Scientist: The target is the medium/long-chain acyl-CoA thioesterase YigI from Aquisalimonas sp. 2447: MALVEEPPFMRNLGTRFVDARPGYCETVLTVTDAHLQQDGYVHAGVQGALADHTSGCAAFTLVAADDIILTAEYKVNLLRPGVGERLRCRATVLRAGRTLMVTEADVLAERDGEERLVARVTATMAVTTAR

The starting binder is this nanobody: QVQLVESGGGLVQVGGSLRLSCVVSGSISRISLMGWYRQAPGKRREMVADINIFGSTDYAGSVKGRFTISRDNAKKTSYLQMNNVKPEDTGVYYCRLGSFGSYWGQGTQVTVSS

The predicted pose of the binder on its target:
């Protein structure tokens, strides 16, 4: 299984790879002021980007070498205020079809070594063959 | 069963150096993110440093430039080199694995004396 470094956007956002297995990916992101919305919570867009990337990574573990994964849609349910020093994202593939894959990702805020669920994201990934 | 064992803690003079080690043992196929946290008496536990499988590191601002994390994948070990230690570095240092939730070691005491 190939381990791939973060793409430029995710690297610039501060995302770092943690682990991957077939149908699973885990990432972390260190929270900085640049990630915050006007009330000091982690911006919903940051949480969405992290979950989208991590979900795509999880889906990528199950496809052929010449396939690519593109996000078709995702829905972010923001469950608690994003308060913490770091975000951790764990994504799993719920269903792997031939052309579509469904994923679920948990976004957790880490503070003082404790984790709290702050968002849950369901995504549909499209599988296509690179030419 | 996965077990994390810290070692290398102890008493160190202000401005001195200390090296902590964390050895991972048990049934685990790959060690991904390895990290160090610390907790001083009466304070919250805080992240100190971590290092992923690619060698990418992150540090708490209070230790950046003074502490260095490294790993030896063959030995399933992470190291925390603590240089130019300060009284505020006193506390219990915990090793953590970031895979499959959180695995924590028992901790090793570091005491910085003047």
């Amino acid at each position: 299984m190939a381990l791939v470094e973060e793409p430029p956007f995710m690297r610039n956002l501060g995302t770092r790879f943690v682990d991957a297995r077939p149908g699973y990916c885990e990432t972390v992101l260190t929270v900085t002021d640049a990630h915050l919305q006007q009330d000091g919570y982690v911006h919903a867009g940051v949480q969405g980007a992290l979950a989208d990337h991590t979900s795509g990574c999880a889906a990528f573990t199950l496809v052929a070498a010449d396939d690519i994964i593109l996000t078709a849609e995702y829905k972010v349910n923001l469950l608690r205020p994003g308060v913490g020093e770091r975000l951790r994202c764990r994504a799993t593939v719920l269903r792997a079809g031939r052309t579509l894959m469904v994923t679920e990702a948990d976004v957790l805020a880490e503070r003082d070594g404790e984790e709290r669920l702050v968002a849950r994201v369901t995504a549909t990934m499209a599988v296509t063959t690179a030419r | 069963q996965v077990q994390l064992v810290e070692s290398g803690g102890g008493l160190v003079q202000v401005g001195g150096s200390l090296r902590l080690s964390c050895v991972v043992s048990g049934s685990i196929s790959r060690i991904s993110l390895m990290g160090w946290y610390r907790q001083a008496p009466g304070k919250r536990r805080e992240m100190v440093a971590d290092i992923n499988i690619f060698g990418s590191t992150d540090y708490a601002g209070s230790v950046k430039g003074r502490f260095t994390i490294s790993r030896d994948n063959a030995k399933k070990t992470s190291y925390l080199q603590m240089n130019n230690v300060k009284p505020e570095d006193t506390g219990v240092y915990y090793c953590r694995l970031g895979s499959f939730g959180s695995y924590w070691g028992q901790g090793t005491q570091v005491t910085v004396s003047s």

How does it sit, numbering each chain sequentially rather than by an antibody scheme?

Colleague: All structures and binding outcomes here come from computation, not experiment. CDR1 and CDR2 lie along the target strand from Arg16 to Arg21. The binder's Arg30 pairs with target Asp19, and its Asp50 with Arg16 and Arg86. In CDR3, Arg96 forms salt bridges with target Glu110 and Glu115, while framework residues meet the loop at target Asp112 and Gly113.

Scientist: What happens with the binder replacements Ser32 to Pro, Phe54 to Leu, Asp58 to Gln and Gly98 to Asn?

Colleague: Predicted affinity decreases sharply, and no reliable pose emerges. Originally, Ser32 hydrogen-bonds to the backbone of target Val18, Phe54 packs against Leu3, Glu5 and Phe17, Asp58 bonds to Thr30, and Gly98 to Arg88. Proline cannot donate a hydrogen bond, which may matter, but no replacement can be singled out.

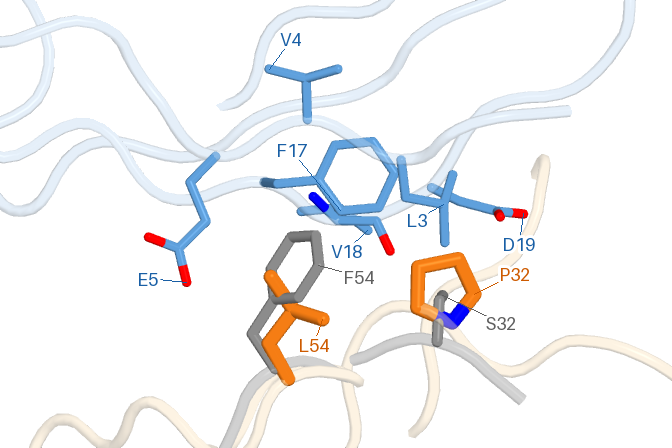
Phe54 to Leu and Ser32 to Pro on the earlier pose near target Phe17, Val18 and Asp19, with old side chains gray, new ones orange and target residues blue. Each close-up shows one of several predicted models, with close polar atoms joined by dashes; a bond that most other predictions lack is treated as absent in the text.

Scientist: And Phe100 to Gly, in CDR3?

Colleague: That variant outperforms the start in silico and becomes the current lead. The ring rested on target Arg21, whereas the glycine backbone hydrogen-bonds to Glu26. The binder's Ser99 also gains a bond to Asp19, though Ser32 loses its bond to Val18. Removing the ring plausibly lets the loop settle closer.

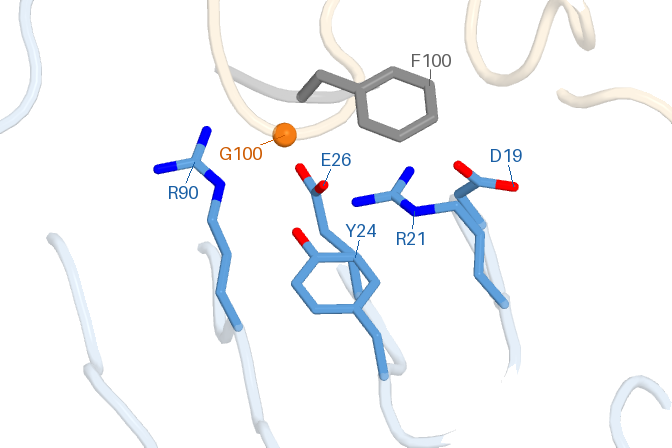
Phe100 to Gly, with target Asp19, Arg21, Tyr24 and Glu26.

Scientist: What about Asp58 to Glu, in CDR2?

Colleague: It is computed to be unfavorable. The longer acid keeps the hydrogen bond to target Thr30 and adds packing and a salt bridge with Arg16. Elsewhere, however, the binder's Phe54 leaves Val4, and Ser99 and Gly100 lose their bonds to Asp19 and Glu26. Those losses may outweigh the local gain.

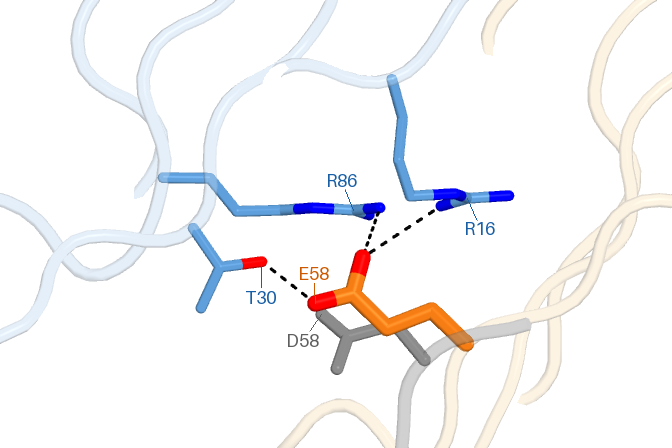
Asp58 to Glu, with target Arg16, Thr30 and Arg86.

Scientist: Suppose Asp58 to Glu comes with Ser29 to Asp, Thr57 to Val and Gly98 to Ser?

Colleague: Predicted affinity increases, and this is now the current lead. In CDR1, Asp29 pairs with target Arg21, where serine had no stable contact. Glu58 bridges both Arg16 and Arg86, Ser98 bonds to Arg88 as the glycine backbone did, and position 57 still only grazes Arg16. Acids suit these arginines, but Glu58 alone does not help, so the gain belongs to the combination.

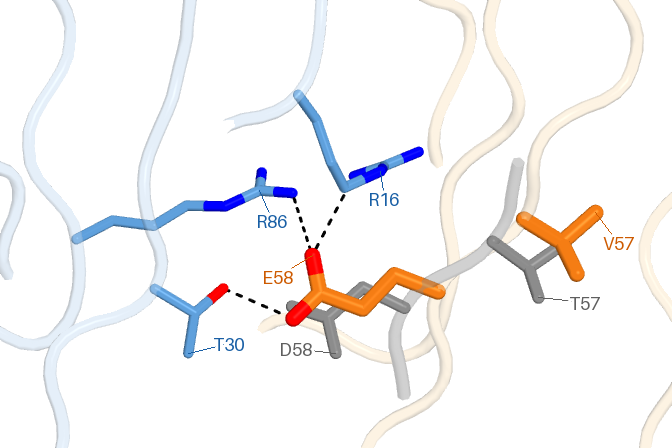
Asp58 to Glu and Thr57 to Val, with target Arg16, Thr30 and Arg86.

Scientist: How do Leu33 to Phe, Phe54 to Ser, Val57 to Tyr and Ser102 to Leu fare?

Colleague: They are expected to reduce affinity greatly. Phe33 keeps leucine's contact with target Val18 and reaches Arg88, but Ser98 loses its bond to that arginine. Ser54 gives up most of the ring's packing on Val4 and Phe17, Tyr57 finds no lasting partner, and Leu102 merely rests against Glu115, where serine hydrogen-bonded. Lost packing and lost polar bonds probably both contribute.

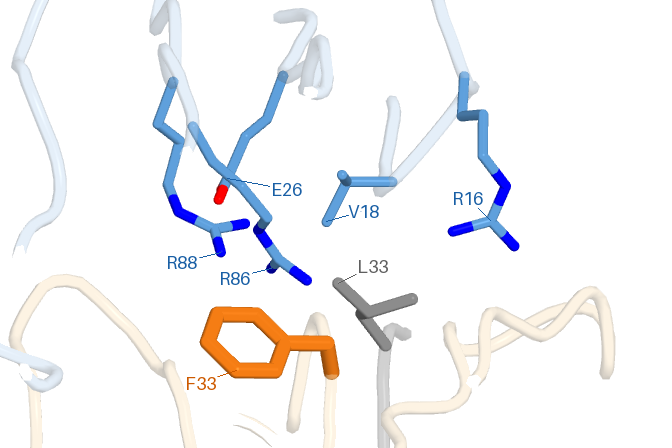
Leu33 to Phe, with target Val18 and Arg88.

Scientist: What of Asp29 to Tyr, Ser32 to Trp and Ser56 to Glu?

Colleague: The variant underperforms badly in silico, and the pose shifts. Tyr29 trades the salt bridge with target Arg21 for contact with Met1. Trp32 lies against Leu3, Asp19 and Ala20, where serine touched Val18 and Asp19. Glu56 loses a backbone bond to Arg16 and approaches the like-charged Glu6. The binder's Arg30 also parts from Asp19, so added bulk may be displacing CDR1.

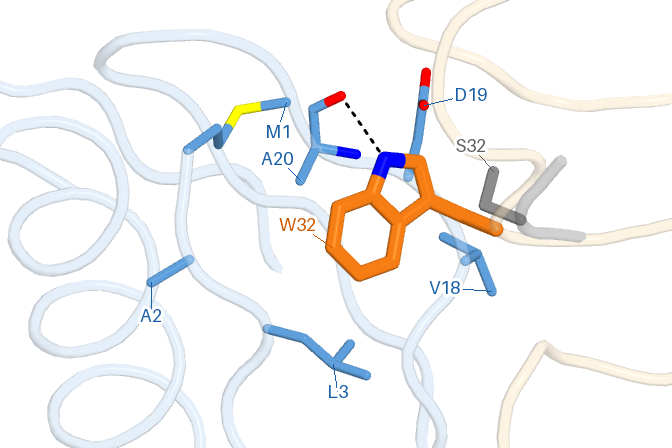
Ser32 to Trp, with the old binder laid onto the new pose, near target Leu3, Asp19 and Ala20.

Scientist: And Leu33 to Asp, Arg96 to Asn, Gly100 to Tyr and Ser102 to Asn?

Colleague: Predicted affinity falls steeply, with no dependable pose. In the current lead, Leu33 covers target Val18, Arg96 pairs with Glu110 and Glu115, Gly100 sits lightly by Tyr24 and Glu26, and Ser102 bonds to Glu115. Putting a charge beside a valine and removing one beside the glutamates are both plausible costs.

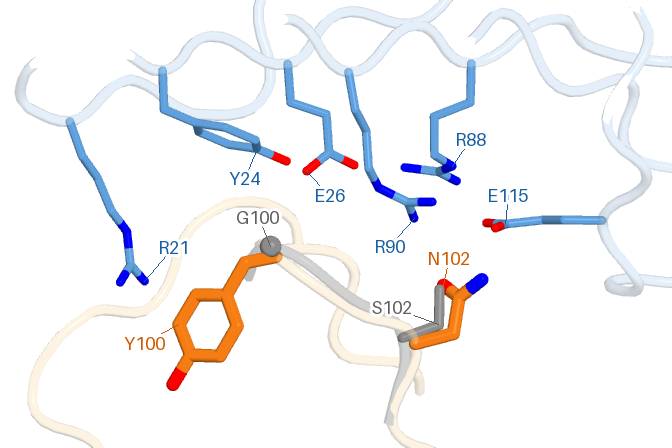
Gly100 to Tyr and Ser102 to Asn on the earlier pose, near target Tyr24, Glu26 and Glu115.

Scientist: What about Glu58 to Met, Arg96 to Glu, Gly100 to Lys and Ser102 to Glu?

Colleague: That set is computed to be strongly unfavorable, and the binder moves. Met58 packs on target Gly14 and Arg16 but cannot keep the salt bridges. Glu96 and Glu102 abandon Glu115 for Arg86, which the binder's Asp50 loses. Glu102 also lies near Glu110, and Lys100 near Arg21. The charge pattern appears mismatched to the original site.

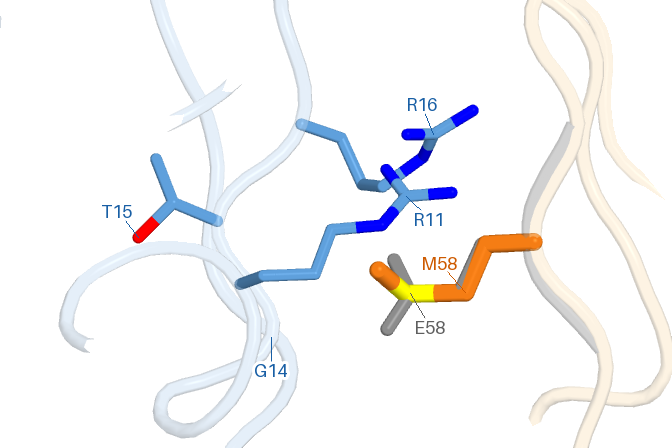
Glu58 to Met, with the old binder laid onto the new pose, near target Gly14 and Arg16.

Scientist: And Phe54 to Tyr, Ser99 to Asn, Gly100 to Phe and Gly101 to Glu?

Colleague: Predicted affinity is essentially unchanged, so the current lead stays. Tyr54 keeps target Phe17 but loses Val4. Asn99 swaps serine's bond to Arg21 for a backbone bond to Arg90, Phe100 packs on Tyr24, and Glu101 has no consistent partner. Gains and losses may cancel, and a ring at 100 seems tolerable in this setting.

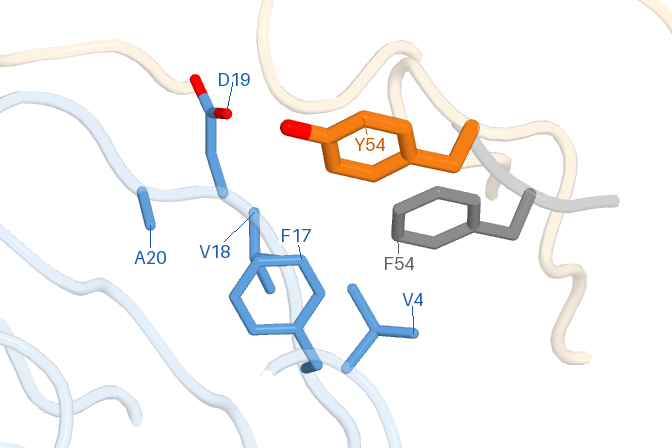
Phe54 to Tyr, with target Val4 and Phe17.

Scientist: What does Ser99 to Trp do by itself?

Colleague: It is expected to enhance affinity, and it joins the current lead. Serine hydrogen-bonded to target Arg21, while tryptophan packs against it, and a broad aromatic face suits arginine's flat, charged end. The binder's Arg30 and Ser56 also gain bonds to Ala20 and Arg16, though Ser32 and Glu58 lose some packing.

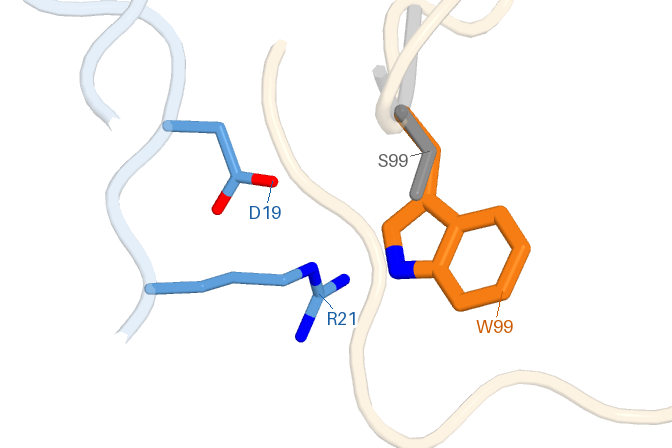
Ser99 to Trp, with target Asp19 and Arg21.

Scientist: How about Asp29 to Ala, Arg30 to Glu, Asn52 to Val and Ser56 to Gln?

Colleague: Predicted affinity decreases drastically, and the binder cannot be placed with confidence. In the current lead, these positions hold the target strand: Asp29 at Arg21, Arg30 at Asp19 and Ala20, Asn52 at the Phe17 backbone, and Ser56 at Arg16. Alanine and valine lack polar side chains, and Glu30 would presumably repel Asp19.

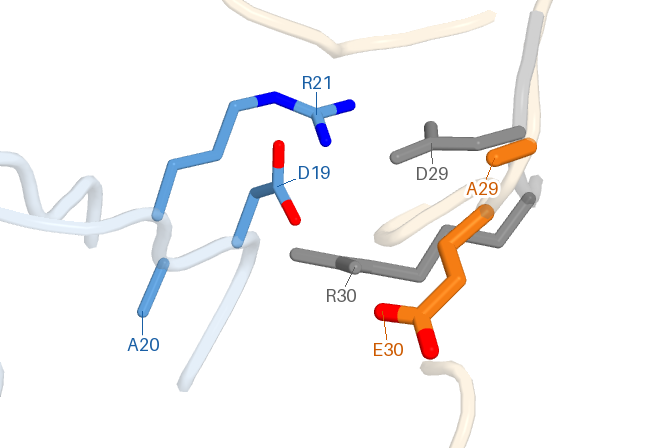
Arg30 to Glu and Asp29 to Ala on the earlier pose, near target Asp19, Ala20 and Arg21.

Scientist: And Gly101 to Glu alone?

Colleague: It underperforms in silico. Glycine brushes target Glu26 and Arg90, while glutamate makes no lasting contact. Farther away, the binder's Arg30 loses its bond to Ala20, Ile53 its packing on Phe17, and Ser56 a bond to Arg16. The local contacts do not explain those changes.

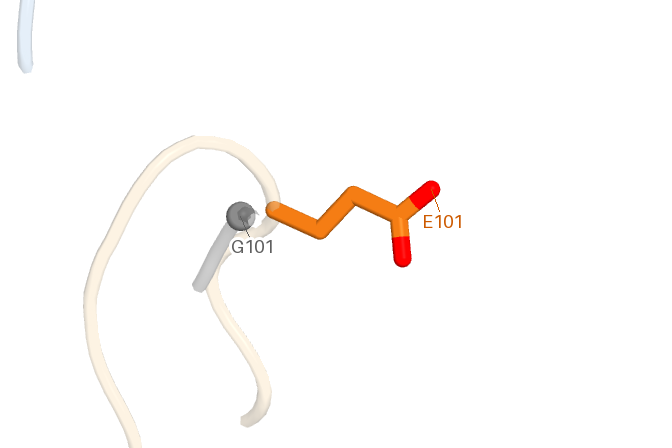
Gly101 to Glu, with no target residue close enough to be drawn.

Scientist: What about Ile53 to Thr, Phe54 to Tyr and Trp99 to Asn?

Colleague: Together they are computed to be unfavorable. Thr53 loses isoleucine's packing on target Phe17 and only skims Val18 and Asp19, while Tyr54 keeps the ring's contact with Phe17. Asn99 hardly reaches Arg21. Losing tryptophan is a likely cost, given its earlier benefit, though it is not isolated here.

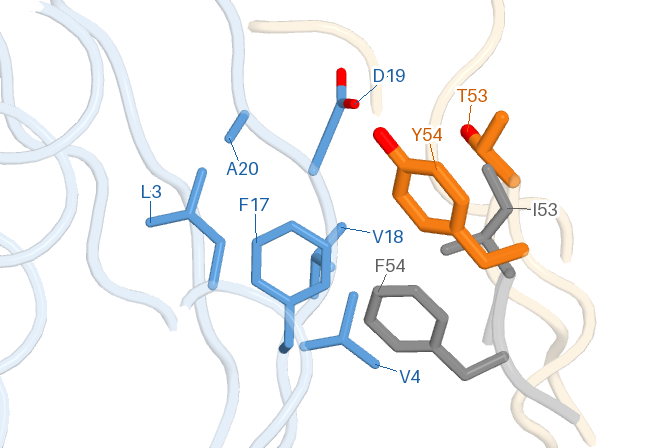
Phe54 to Tyr and Ile53 to Thr, with target Phe17, Val18 and Asp19.

Scientist: And Asn52 to Asp, Arg96 to Glu and Ser102 to Asn?

Colleague: These are expected to reduce affinity severely, and no credible pose results. Asn52 bonded to the backbone of target Phe17, and aspartate lacks its side-chain donor. Glu96 would face Glu110 and Glu115, formerly arginine's partners, so repulsion is plausible. Ser102 had only faint contact with Arg90 and Glu115.

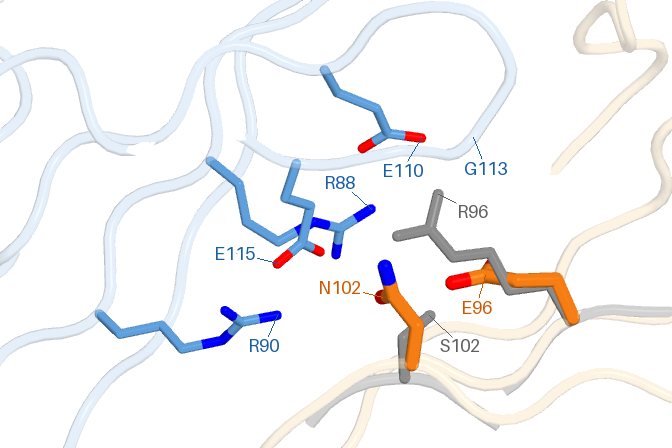
Arg96 to Glu and Ser102 to Asn on the earlier pose, near target Arg90, Glu110 and Glu115.

Scientist: What comes of Ser32 to Gly, Ile53 to Thr and Gly101 to Glu?

Colleague: This variant outperforms the current lead in silico and replaces it. Gly32 gives up serine's hydrogen bond and packing with target Asp19, and Thr53 takes over both, leaving Phe17. Glu101 only grazes Arg90, and the binder's Arg30 gains packing on Arg21. Thr53 and Glu101 each appeared in weaker variants, so perhaps glycine makes room for threonine, but the credit cannot be divided.

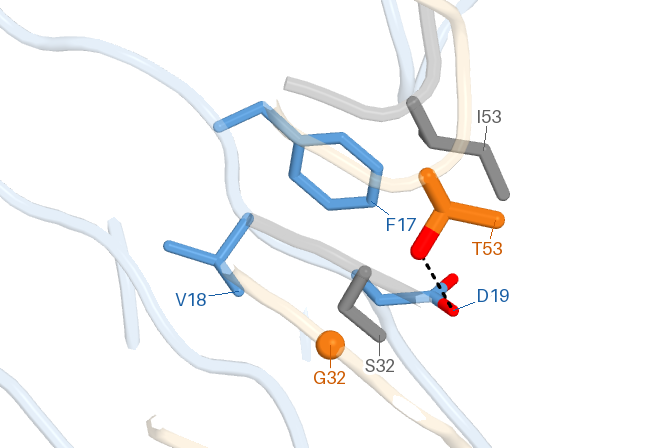
Ile53 to Thr and Ser32 to Gly, with target Phe17, Val18 and Asp19.

Scientist: And Arg30 to Tyr?

Colleague: Predicted affinity decreases. Tyrosine hydrogen-bonds to target Asp19 and still packs on Arg21, but the salt bridge to Asp19 and the bond to the Ala20 backbone disappear. The neighboring Asp29 also loses its pairing with Arg21. A neutral ring seems unable to stand in for the positive charge.

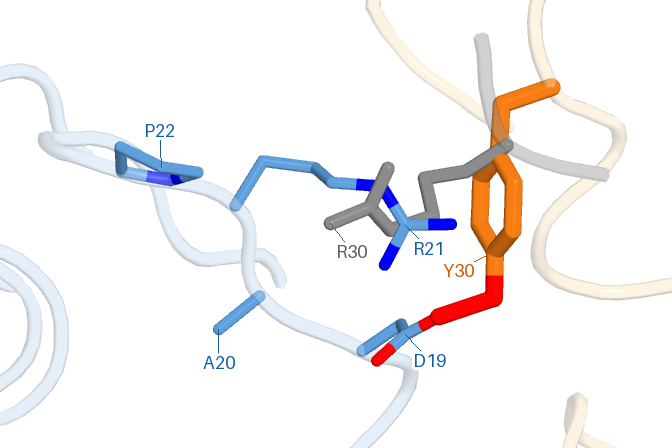
Arg30 to Tyr, with target Asp19, Ala20 and Arg21.

Scientist: Which design comes out best overall?

Colleague: The one carrying Asp29, Gly32, Thr53, Val57, Glu58, Ser98, Trp99, Gly100 and Glu101. It far outperforms the start in silico, with a confidently modelled interface: QVQLVESGGGLVQVGGSLRLSCVVSGSIDRIGLMGWYRQAPGKRREMVADINTFGSVEYAGSVKGRFTISRDNAKKTSYLQMNNVKPEDTGVYYCRLSWGESYWGQGTQVTVSS

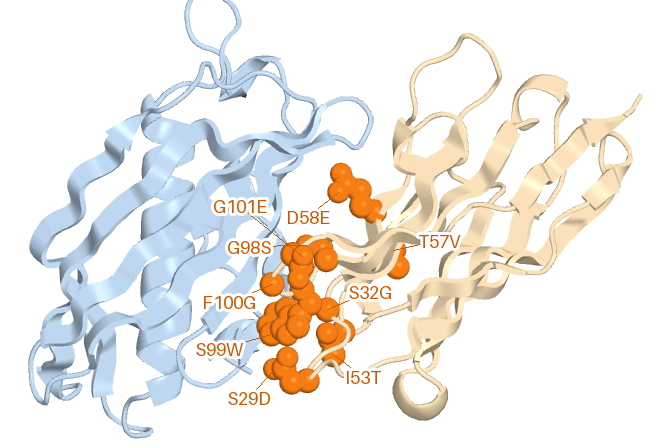
The final complex, with the target pale blue, the binder pale orange and side chains that differ from the start as orange spheres.

Scientist: So what does this target want from a binder?

Colleague: The predictions favor matched charges: Arg30 against target Asp19, Arg96 against Glu110 and Glu115, Asp29 beside Arg21, and acids at 50 and 58 facing Arg16 and Arg86. They favor hydrophobic packing from Leu33 on target Val18 and from a ring at 54 on Phe17, plus tryptophan at 99 over Arg21 and Tyr24. Compact polar residues supply hydrogen bonds: Asn52, Thr53 and Ser56 along the target strand, and Ser98 and Ser102 toward Arg88, Arg90 and Glu115. Glycine at 100 lets the backbone reach target Glu26.

The clearest things to avoid are losing the charge at 30 and, in an otherwise unchanged binder, glutamate at 58 or 101, which appears to need the right accompanying replacements. Variants that remove Arg96 or Asn52, or put proline or tryptophan at 32, are also strongly disfavored in the predictions, though that evidence comes only from combined replacements.